The starting design was an antibody Fv directed at the cell division protein ZapA from a Clostridiales bacterium. All structures and binding effects described here are model predictions, not experimental findings.

Target sequence: MLCAAGQSSGPRLFWRQQLLTGRFQLDKQKTAVRVAGREYTLVSADDPDHIRRVAQYVDRKILEAKASMRLSSAQAPVLAAINLADELIKAQDENSRLRREITALREALNTKA

Starting design: VH: EVQLVESGGGLVQPGKSLKLSCEASGFTFSRYEMHWVRQAPGRGLESVAYINPNGDETKYADAVKGRFTVSRDNAKNLLFLQMNILKSEDTAMYYCARDDFGDWYWGQGTMVTVSS VL: DIQMTQSPSSLPASLGDRVTINCQASQDIGSFFNWYQQKPGKAPKLLIYYADHLKDGVPSRFSGSGSGRDSSFTISSLESEDIGSYYCQQTLIYPATFGPGTKLEIK

Folding the sequences together gives this model.
């Protein structure tokens, strides 16, 4: 479910909801992708090549989980999503740590100048 | 443009060691998984080693485990393959390859000959 | 390890022919098939990745298809420069195993 949510003349977009008008999704494009053997049409303002690359990455993670852990077609996407979320959270934490370190180093450099 | 240049190949006797290098340019080297792949003369392609972007996860073909070590220096854009206890069956053209989610880019290769 | 097979191993063909090479994986690898052309003494050249994505600069007479355990590589009209060996590769799980190759020759 990409976007839904009973939208009328109210707010712009809710979870997956679209305002039915489509006016709040100006500049969005449709991109056909394959994931886990099925085709999907994704709507995004991002470059279609980026969207295809994202879909390929997800497809790889699902199939890796299926092949390596012998998971069912229903289980593999869930494990893939958990693994992707784990990688994302760890990357965000490291990014935050590095940003603080950069700020501290910049402040130390300015104090010595 | 993406460029990968292998070096360090040559003629070496069995039991000896050799270190291969691969110099990368035209892309952000530290973001990509890298592979070493070899091809014996007149034979097919065989994956030899894998290393993740940070260099802290490596994998090896069974035929080279314990003898070969892959490493990388992300500050210098260099990929390495340390080959110890070389055997005649290690004779091959050795390629480095950048793996961009299955979109592989290859170097030109460096030849390693292991012969008495 | 995922085993990759190819058929045929040798393929004599005439200029202008439509040729097809098949590749089979020992397990489901989705669309993670690559196809390479290799000329003697040269590095492999990636033509197709993700089963059907044509690399930039590769002539449109080359195409790929398939998913799951099977992929096909097609040259719509064979040209003299297409002589060489062709390899499939799976890129899902290390080791990224290769097929044994198909030697394409002009008869």
């Amino acid at each position: 479910m990409l976007c839904a949510a009973g939208q009328s003349s109210g707010p712009r977009l809710f979870w997956r909801q679209q305002l039915l008008t489509g006016r709040f999704q100006l500049d969005k494009q449709k991109t056909a992708v394959r994931v886990a053997g099925r085709e999907y049409t994704l709507v995004s303002a991002d470059d279609p090549d980026h969207i295809r690359r994202v879909a390929q990455y997800v497809d790889r993670k699902i199939l890796e989980a299926k092949a390596s852990m012998r998971l069912s077609s229903a289980q593999a996407p869930v494990l893939a999503a958990i693994n992707l979320a784990d990688e994302l959270i760890k990357a965000q934490d490291e990014n935050s740590r590095l940003r603080r370190e950069i700020t501290a180093l910049r402040e130390a450099l300015n104090t010595k100048a | 443009e993406v460029q990968l240049v292998e070096s360090g190949g040559g003629l070496v006797q069995p039991g000896k060691s050799l270190k291969l290098s691969c110099e990368a340019s035209g892309f952000t080297f530290s973001r990509y998984e890298m592979h070493w792949v070899r091809q014996a003369p007149g034979r097919g392609l065989e994956s030899v080693a894998y290393i993740n972007p940070n260099g802290d996860e490596t994998k090896y073909a069974d035929a080279v485990k314990g003898r070969f070590t892959v490493s990388r220096d992300n500050a210098k854009n260099l990929l390495f393959l340390q080959m110890n206890i070389l055997k005649s069956e290690d004779t091959a053209m050795y390629y480095c390859a950048r793996d961009d989610f299955g979109d592989w880019y290859w170097g030109q290769g460096t030849m390693v000959t292991v012969s008495s | 390890d995922i085993q990759m097979t190819q058929s045929p191993s040798s393929l004599p063909a005439s200029l202008g022919d439509r040729v097809t090479i098949n590749c089979q994986a020992s397990q489901d690898i989705g669309s993670f098939f690559n196809w390479y052309q290799q000329k003697p003494g040269k590095a492999p050249k990636l033509l197709i990745y993700y089963a059907d994505h044509l690399k930039d600069g590769v002539p449109s007479r080359f195409s790929g298809s398939g998913s799951g355990r099977d992929s096909s590589f097609t040259i719509s009209s064979l040209e003299s420069e297409d002589i060489g060996s062709y390899y499939c590769q799976q890129t899902l799980i290390y080791p990224a195993t290769f097929g044994p190759g198909t030697k394409l020759e002009i008869k």

Numbering runs sequentially along each chain, and binder residues carry their chain name. The Fv lay across a target helix and a neighbouring strand. In CDR-H3, heavy-chain D100 formed a salt bridge with target R53, and heavy-chain F101 packed against target R53 and Y57. Light-chain F32 (CDR-L1) covered target D59, R60 and L63, sharing the last two with light-chain L92 (CDR-L3). Light-chain S31, Y50 and D52 held target R34 on the strand, while light-chain H53 hydrogen-bonded to target Q56.

## Variant 1

Of the parent sequence and the light-chain S31->K + Y49->F variant, the parent was the better predicted binder. Framework position 49 only grazed target Q56 either way. The lysine lost serine's hydrogen bond to target R34, and light-chain Y50 and D52 lost their bonds to that arginine too. Charge repulsion may have disturbed the cluster, and new CDR-L3 contacts with target R60 and E64 did not compensate.

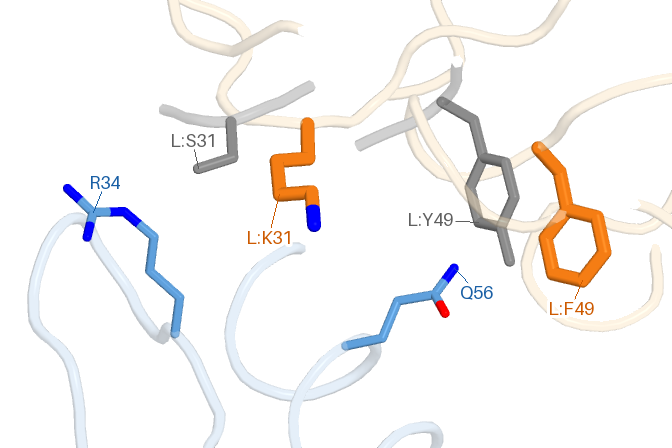
Light-chain S31->K + Y49->F near target R34 and Q56, with old side chains gray, new ones orange and target residues blue. Here and below, any dashes link polar atoms that lie close in one sampled model; only those that persist from model to model count as bonds in the text.

## Variant 2

In the heavy-chain D100->S + light-chain F32->V variant, predicted recognition of the target was far poorer than in the parent sequence. The complex could not be modelled reliably. Serine lacks the charge to pair with target R53, and valine offers less surface to the helix than phenylalanine, so either could have contributed.

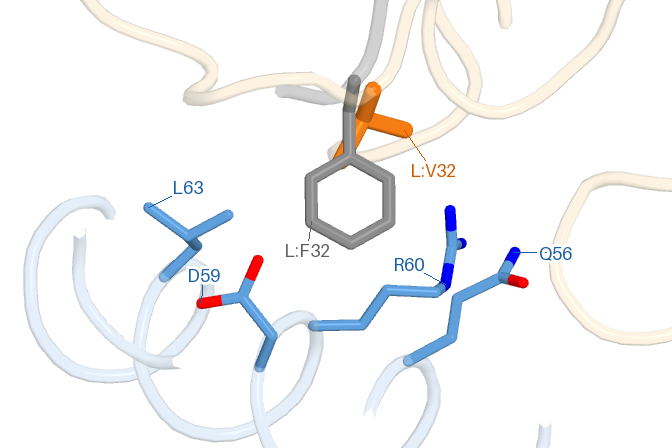
Light-chain F32->V with target Q56, D59, R60 and L63.

## Variant 3

With light-chain G30->V + F32->W, the predicted hold on the target loosened sharply, and the binding position became uncertain. The glycine had only brushed target L63, while the phenylalanine had rested on it. Enlarging both may have crowded CDR-L1 against the helix.

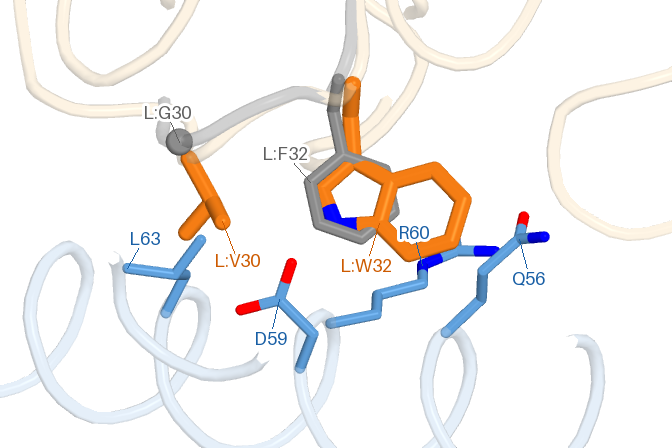
Light-chain G30->V + F32->W, laid onto the parent's pose, with target Q56, D59, R60 and L63.

## Variant 4

The heavy-chain D100->P + light-chain F32->G variant was modelled as a much weaker binder, with no dependable placement on the target. It removed both the acid facing target R53 and the ring covering target L63. Proline and glycine could also have altered the shapes of their loops.

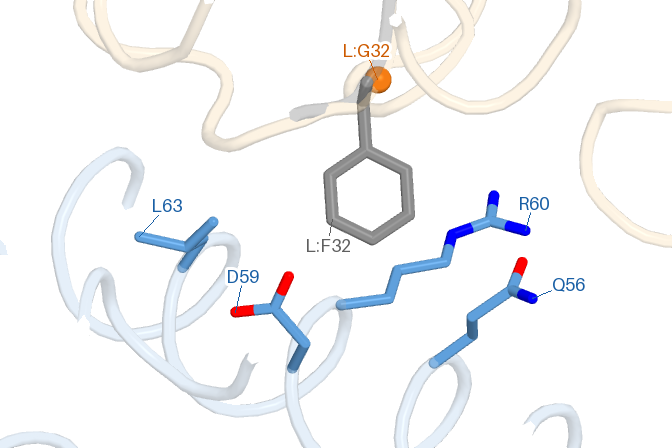
Light-chain F32->G, laid onto the parent's pose, with target Q56, D59, R60 and L63.

## Variant 5

Heavy-chain Y32->L + light-chain I93->L produced tighter predicted binding than the parent sequence. The CDR-H1 tyrosine had scarcely met target R53, and its replacement made no lasting contact. In CDR-L3, isoleucine had just reached target A67, whereas leucine packed on both A67 and E64, perhaps because it branches farther from the backbone. Light-chain Y50 also gained packing on target R34, and light-chain Y94 a hydrogen bond to target R60. Neither mutation was tested alone, and both were carried forward as the new parent.

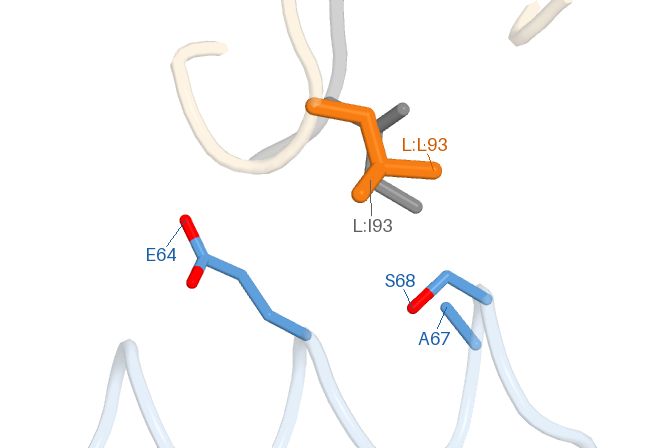
Light-chain I93->L with target E64, A67 and S68.

## Variant 6

Between the parent sequence and heavy-chain F101->E + light-chain F32->R + L92->E + Y94->Q, the predictions favored the parent by a wide margin. No trustworthy pose emerged. Three hydrophobic side chains that had packed along the helix became charged, and the tyrosine bonded to target R60 was replaced. The new charges were probably poor substitutes for that packing.

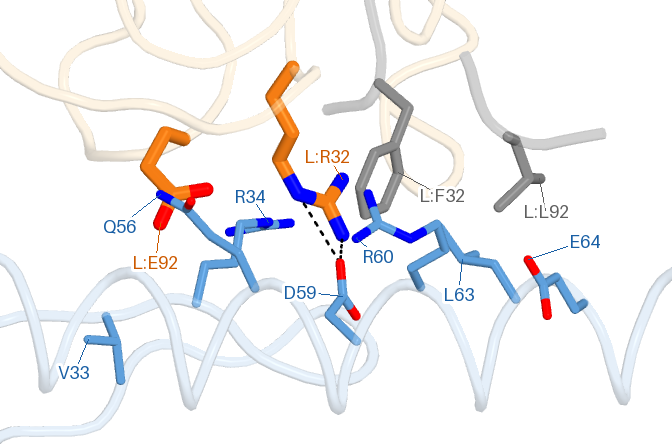
Light-chain F32->R + L92->E with target V33, R34, Q56, D59, R60, L63 and E64.

## Variant 7

With heavy-chain F101->N + light-chain F32->Y + T91->I + Y94->R, predicted recognition was poorer than in the parent sequence. The asparagine kept target Y57 and gained a backbone bond to Q56, but stopped packing on target R53. The tyrosine added hydrogen bonds to target D59 and the helix backbone, and the isoleucine retained a backbone bond to target R60. The arginine paired with target E64 but sat near the like-charged R60.

Although heavy-chain D99 gained a salt bridge to target R60, light-chain S31 and Y50 lost their hydrogen bonds to target R34. The added polar contacts apparently did not offset the losses.

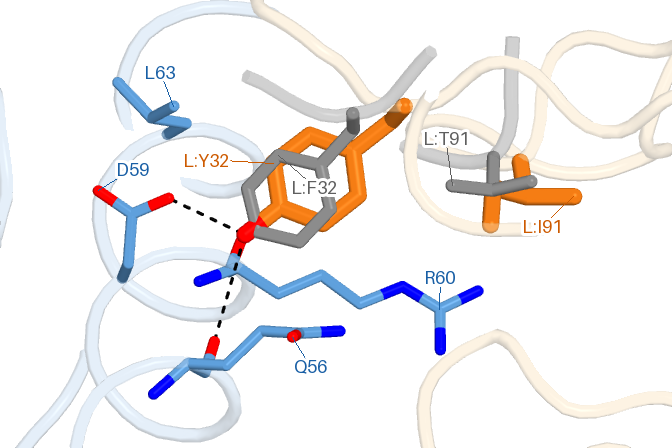
Light-chain F32->Y + T91->I with target Q56, D59, R60 and L63.

## Variant 8

With light-chain D52->Y alone, the predicted grip on the target loosened greatly. This CDR-L2 aspartate had formed a salt bridge with target R34, and tyrosine could only pack against it. Light-chain S31 and Y50 also lost contacts with R34, suggesting that the acid had held the arginine in place for its neighbours.

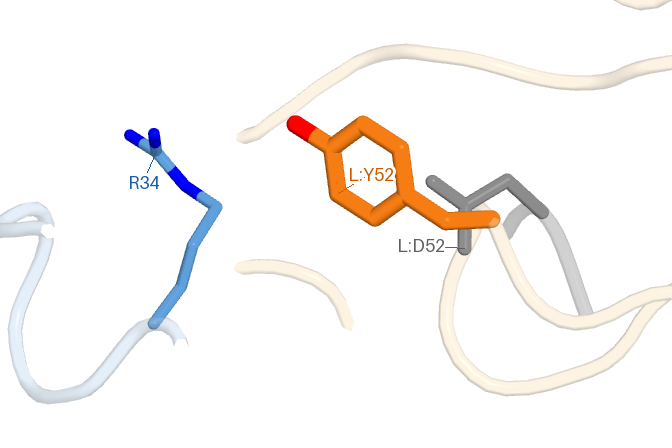
Light-chain D52->Y with target R34.

## Variant 9

The light-chain G30->S + L92->Q variant appeared far weaker than the parent sequence when modelled with the target. Serine gained a hydrogen bond to target D59. Glutamine kept the backbone bond to target R60 and the packing on L63, but lost leucine's packing on R60 and E64. Light-chain Y50 also stopped packing on target R34, and light-chain Y94 released target R60.

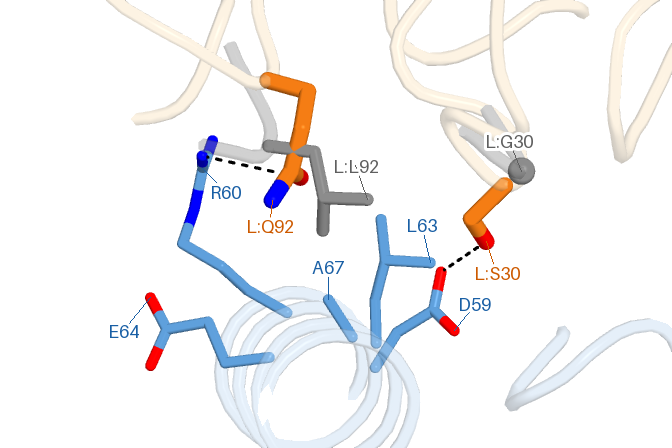
Light-chain G30->S + L92->Q with target D59, R60, L63, E64 and A67.

## Variant 10

Heavy-chain F101->Y + light-chain Y50->G gave much looser predicted binding, and the pose was unresolved. The CDR-L2 tyrosine had linked strand and helix by contacting target R34, Q56 and D59, a span that glycine cannot cover. Its loss is a plausible cause, though the hydroxyl added near target R53 and Y57 may also have mattered.

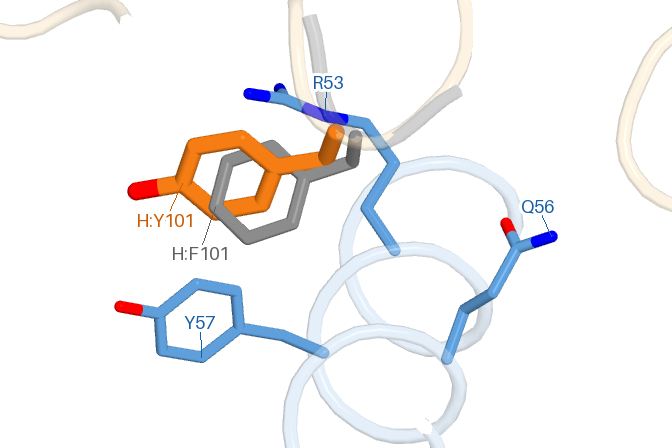
Heavy-chain F101->Y with target R53, Q56 and Y57.

## Variant 11

Against heavy-chain F101->P + light-chain Y50->F, the parent sequence was by far the better predicted binder. Proline only skimmed target R53 and Q56, leaving Y57 behind. Phenylalanine kept the packing on target Q56 and one backbone bond to R34, but lost the second bond, the R34 packing and the hydrogen bond to target D59. The missing hydroxyl and the reduced CDR-H3 packing could each have been costly.

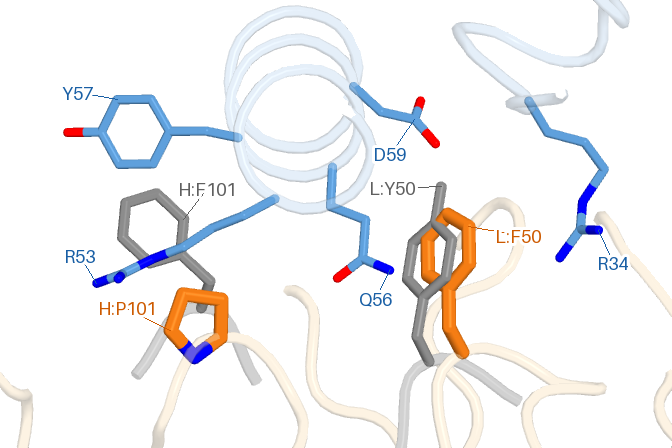
Light-chain Y50->F + heavy-chain F101->P with target R34, R53, Q56, Y57 and D59.

## Variant 12

In the light-chain L92->Q variant, recognition was predicted to be poorer than in the parent sequence. Glutamine again lost the packing on target R60 and E64, and light-chain Y94 lost its bond to R60. Leucine probably suited the aliphatic stems of those charged residues better. The drop was smaller than in variant 9, implying that light-chain G30->S had added a penalty there despite its hydrogen bond.

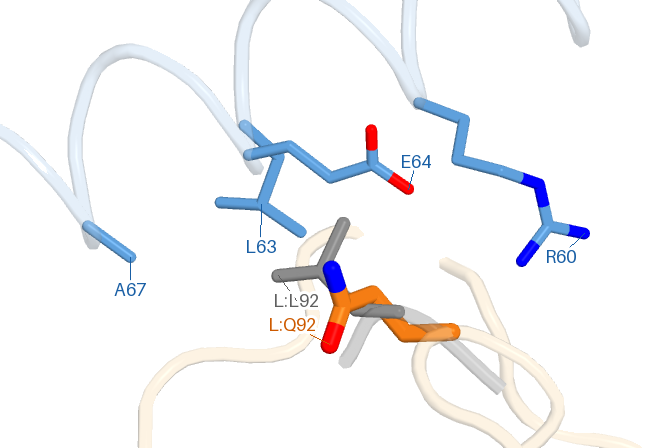
Light-chain L92->Q with target R60, L63, E64 and A67.

## Variant 13

With light-chain F32->Y + L93->F, the computed hold on the target weakened markedly. Tyrosine kept the old packing and added contacts with target Q56 and a hydrogen bond to D59. The new phenylalanine retained target E64 but lost A67. Heavy-chain F101 lost target Y57, light-chain Y50 lost Q56 and light-chain Y94 lost R60, hinting that the bulkier pair had shifted the Fv.

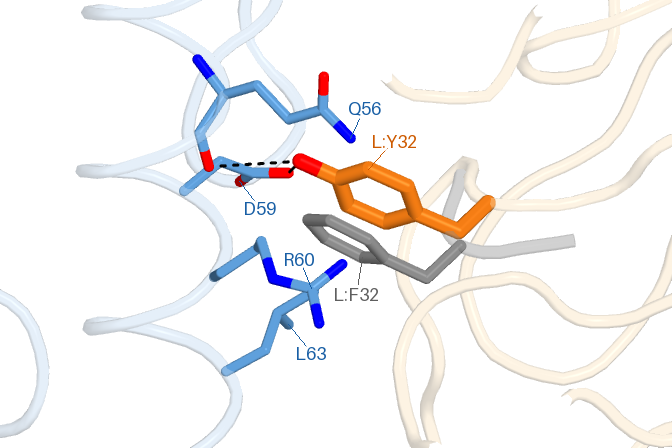
Light-chain F32->Y with target Q56, D59, R60 and L63.

## Variant 14

The heavy-chain F101->I variant was modelled as a stronger binder than the parent sequence. Isoleucine kept the packing on target R53 and Y57 and added Q56, so a compact branched side chain seemed to fit this spot better than a flat ring. The gain came even though light-chain Y94 lost its bond to target R60 and heavy-chain R31 approached the like-charged target R53. This variant became the parent.

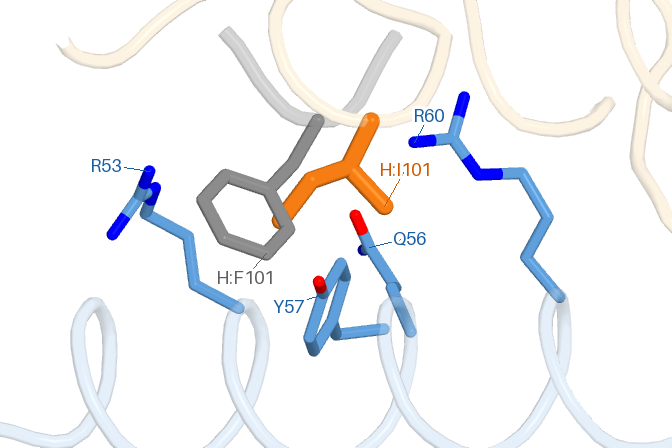
Heavy-chain F101->I with target R53, Q56, Y57 and R60.

## Variant 15

Heavy-chain N52->S + T58->I + D103->E + light-chain H53->R tightened predicted binding relative to the parent sequence. None of the three heavy-chain positions made lasting target contact, before or after. In CDR-L2, arginine kept histidine's hydrogen bond to target Q56 and reached far enough to pack on target R52. Heavy-chain I101 and light-chain F32 gained contacts with target Q56, and light-chain T91 bonded through its backbone to target R60. The arginine was the most direct explanation, but it was never isolated. All four mutations entered the parent.

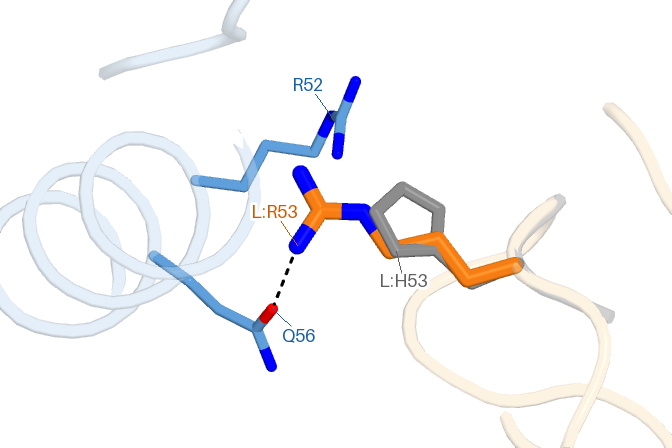
Light-chain H53->R with target R52 and Q56.

## Variant 16

Of the parent sequence and heavy-chain D100->F + I101->Y + G102->L + light-chain R53->T, the parent was predicted to bind far better. Phenylalanine replaced the salt bridge to target R53 with packing, tyrosine lost target Q56 and Y57, and threonine lost target R52 and Q56. The heavy-chain D99 salt bridge to target R60 also disappeared. Leucine's new packing on target Q56 and extra CDR-L3 contacts with R60 were evidently not enough.

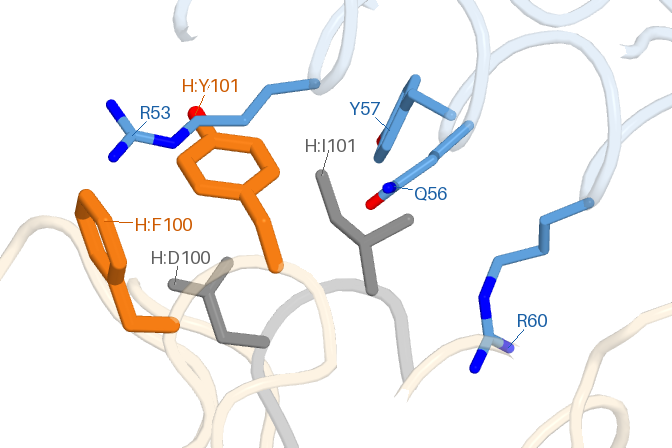
Heavy-chain D100->F + I101->Y with target R53, Q56, Y57 and R60.

## Variant 17

In the heavy-chain D100->G + I101->V + light-chain Y50->F + L93->Y variant, predicted recognition fell far below that of the parent sequence. The Fv could not be placed with confidence, so the cause remained uncertain. The mutations removed the acid facing target R53 and the hydroxyl of light-chain Y50, and resized the side chains packing on target Y57 and A67.

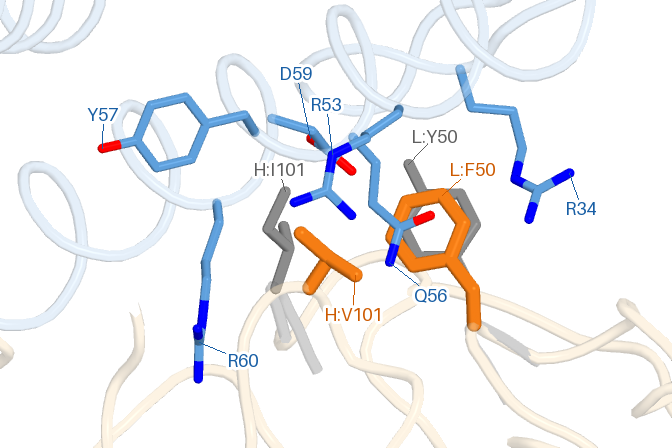
Heavy-chain I101->V + light-chain Y50->F, laid onto the parent's pose, with target R34, R53, Q56, Y57, D59 and R60.

## The design and its target

Variant 15 was the best overall, with a confidently modelled interface and far better predicted binding than the start. It carried heavy-chain Y32->L + N52->S + T58->I + F101->I + D103->E and light-chain H53->R + I93->L.

Final design: VH: EVQLVESGGGLVQPGKSLKLSCEASGFTFSRLEMHWVRQAPGRGLESVAYISPNGDEIKYADAVKGRFTVSRDNAKNLLFLQMNILKSEDTAMYYCARDDIGEWYWGQGTMVTVSS VL: DIQMTQSPSSLPASLGDRVTINCQASQDIGSFFNWYQQKPGKAPKLLIYYADRLKDGVPSRFSGSGSGRDSSFTISSLESEDIGSYYCQQTLLYPATFGPGTKLEIK

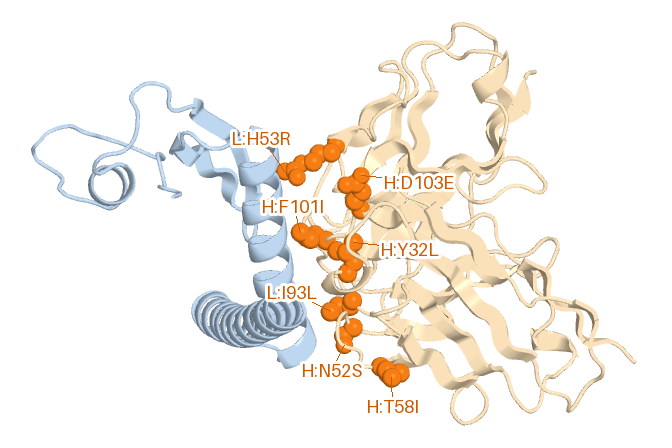
The final complex, with the target pale blue, the binder pale orange and side chains that differ from the start as orange spheres.

The predictions favored acids opposite the target's arginines: light-chain D52 at R34, heavy-chain D100 at R53, and heavy-chain E33 and D99 at R60. Only light-chain D52 was tested alone, and the last two were never mutated. Around target R34, the better designs also kept a small polar residue at light-chain 31 and tyrosine at light-chain 50.

Along the helix, the predictions favored moderately sized hydrophobic side chains: isoleucine at heavy-chain 101 against target R53, Q56 and Y57, and light-chain F32, L92 and L93 covering the stretch from target Q56 to A67. Arginine at light-chain 53 extended the interface to target R52, although its evidence, like that for light-chain L93, came from combined mutations.

The changes to avoid, on these predictions, were removing the tested acids, putting lysine beside target R34, adding a side chain at light-chain G30 and placing aromatic rings at light-chain 93, though most were seen only in combination. Every replacement of light-chain F32 or Y50 also appeared in a variant with weaker predicted binding. Extra hydrogen bonds did not rescue designs that gave up helix packing or the contacts around target R34.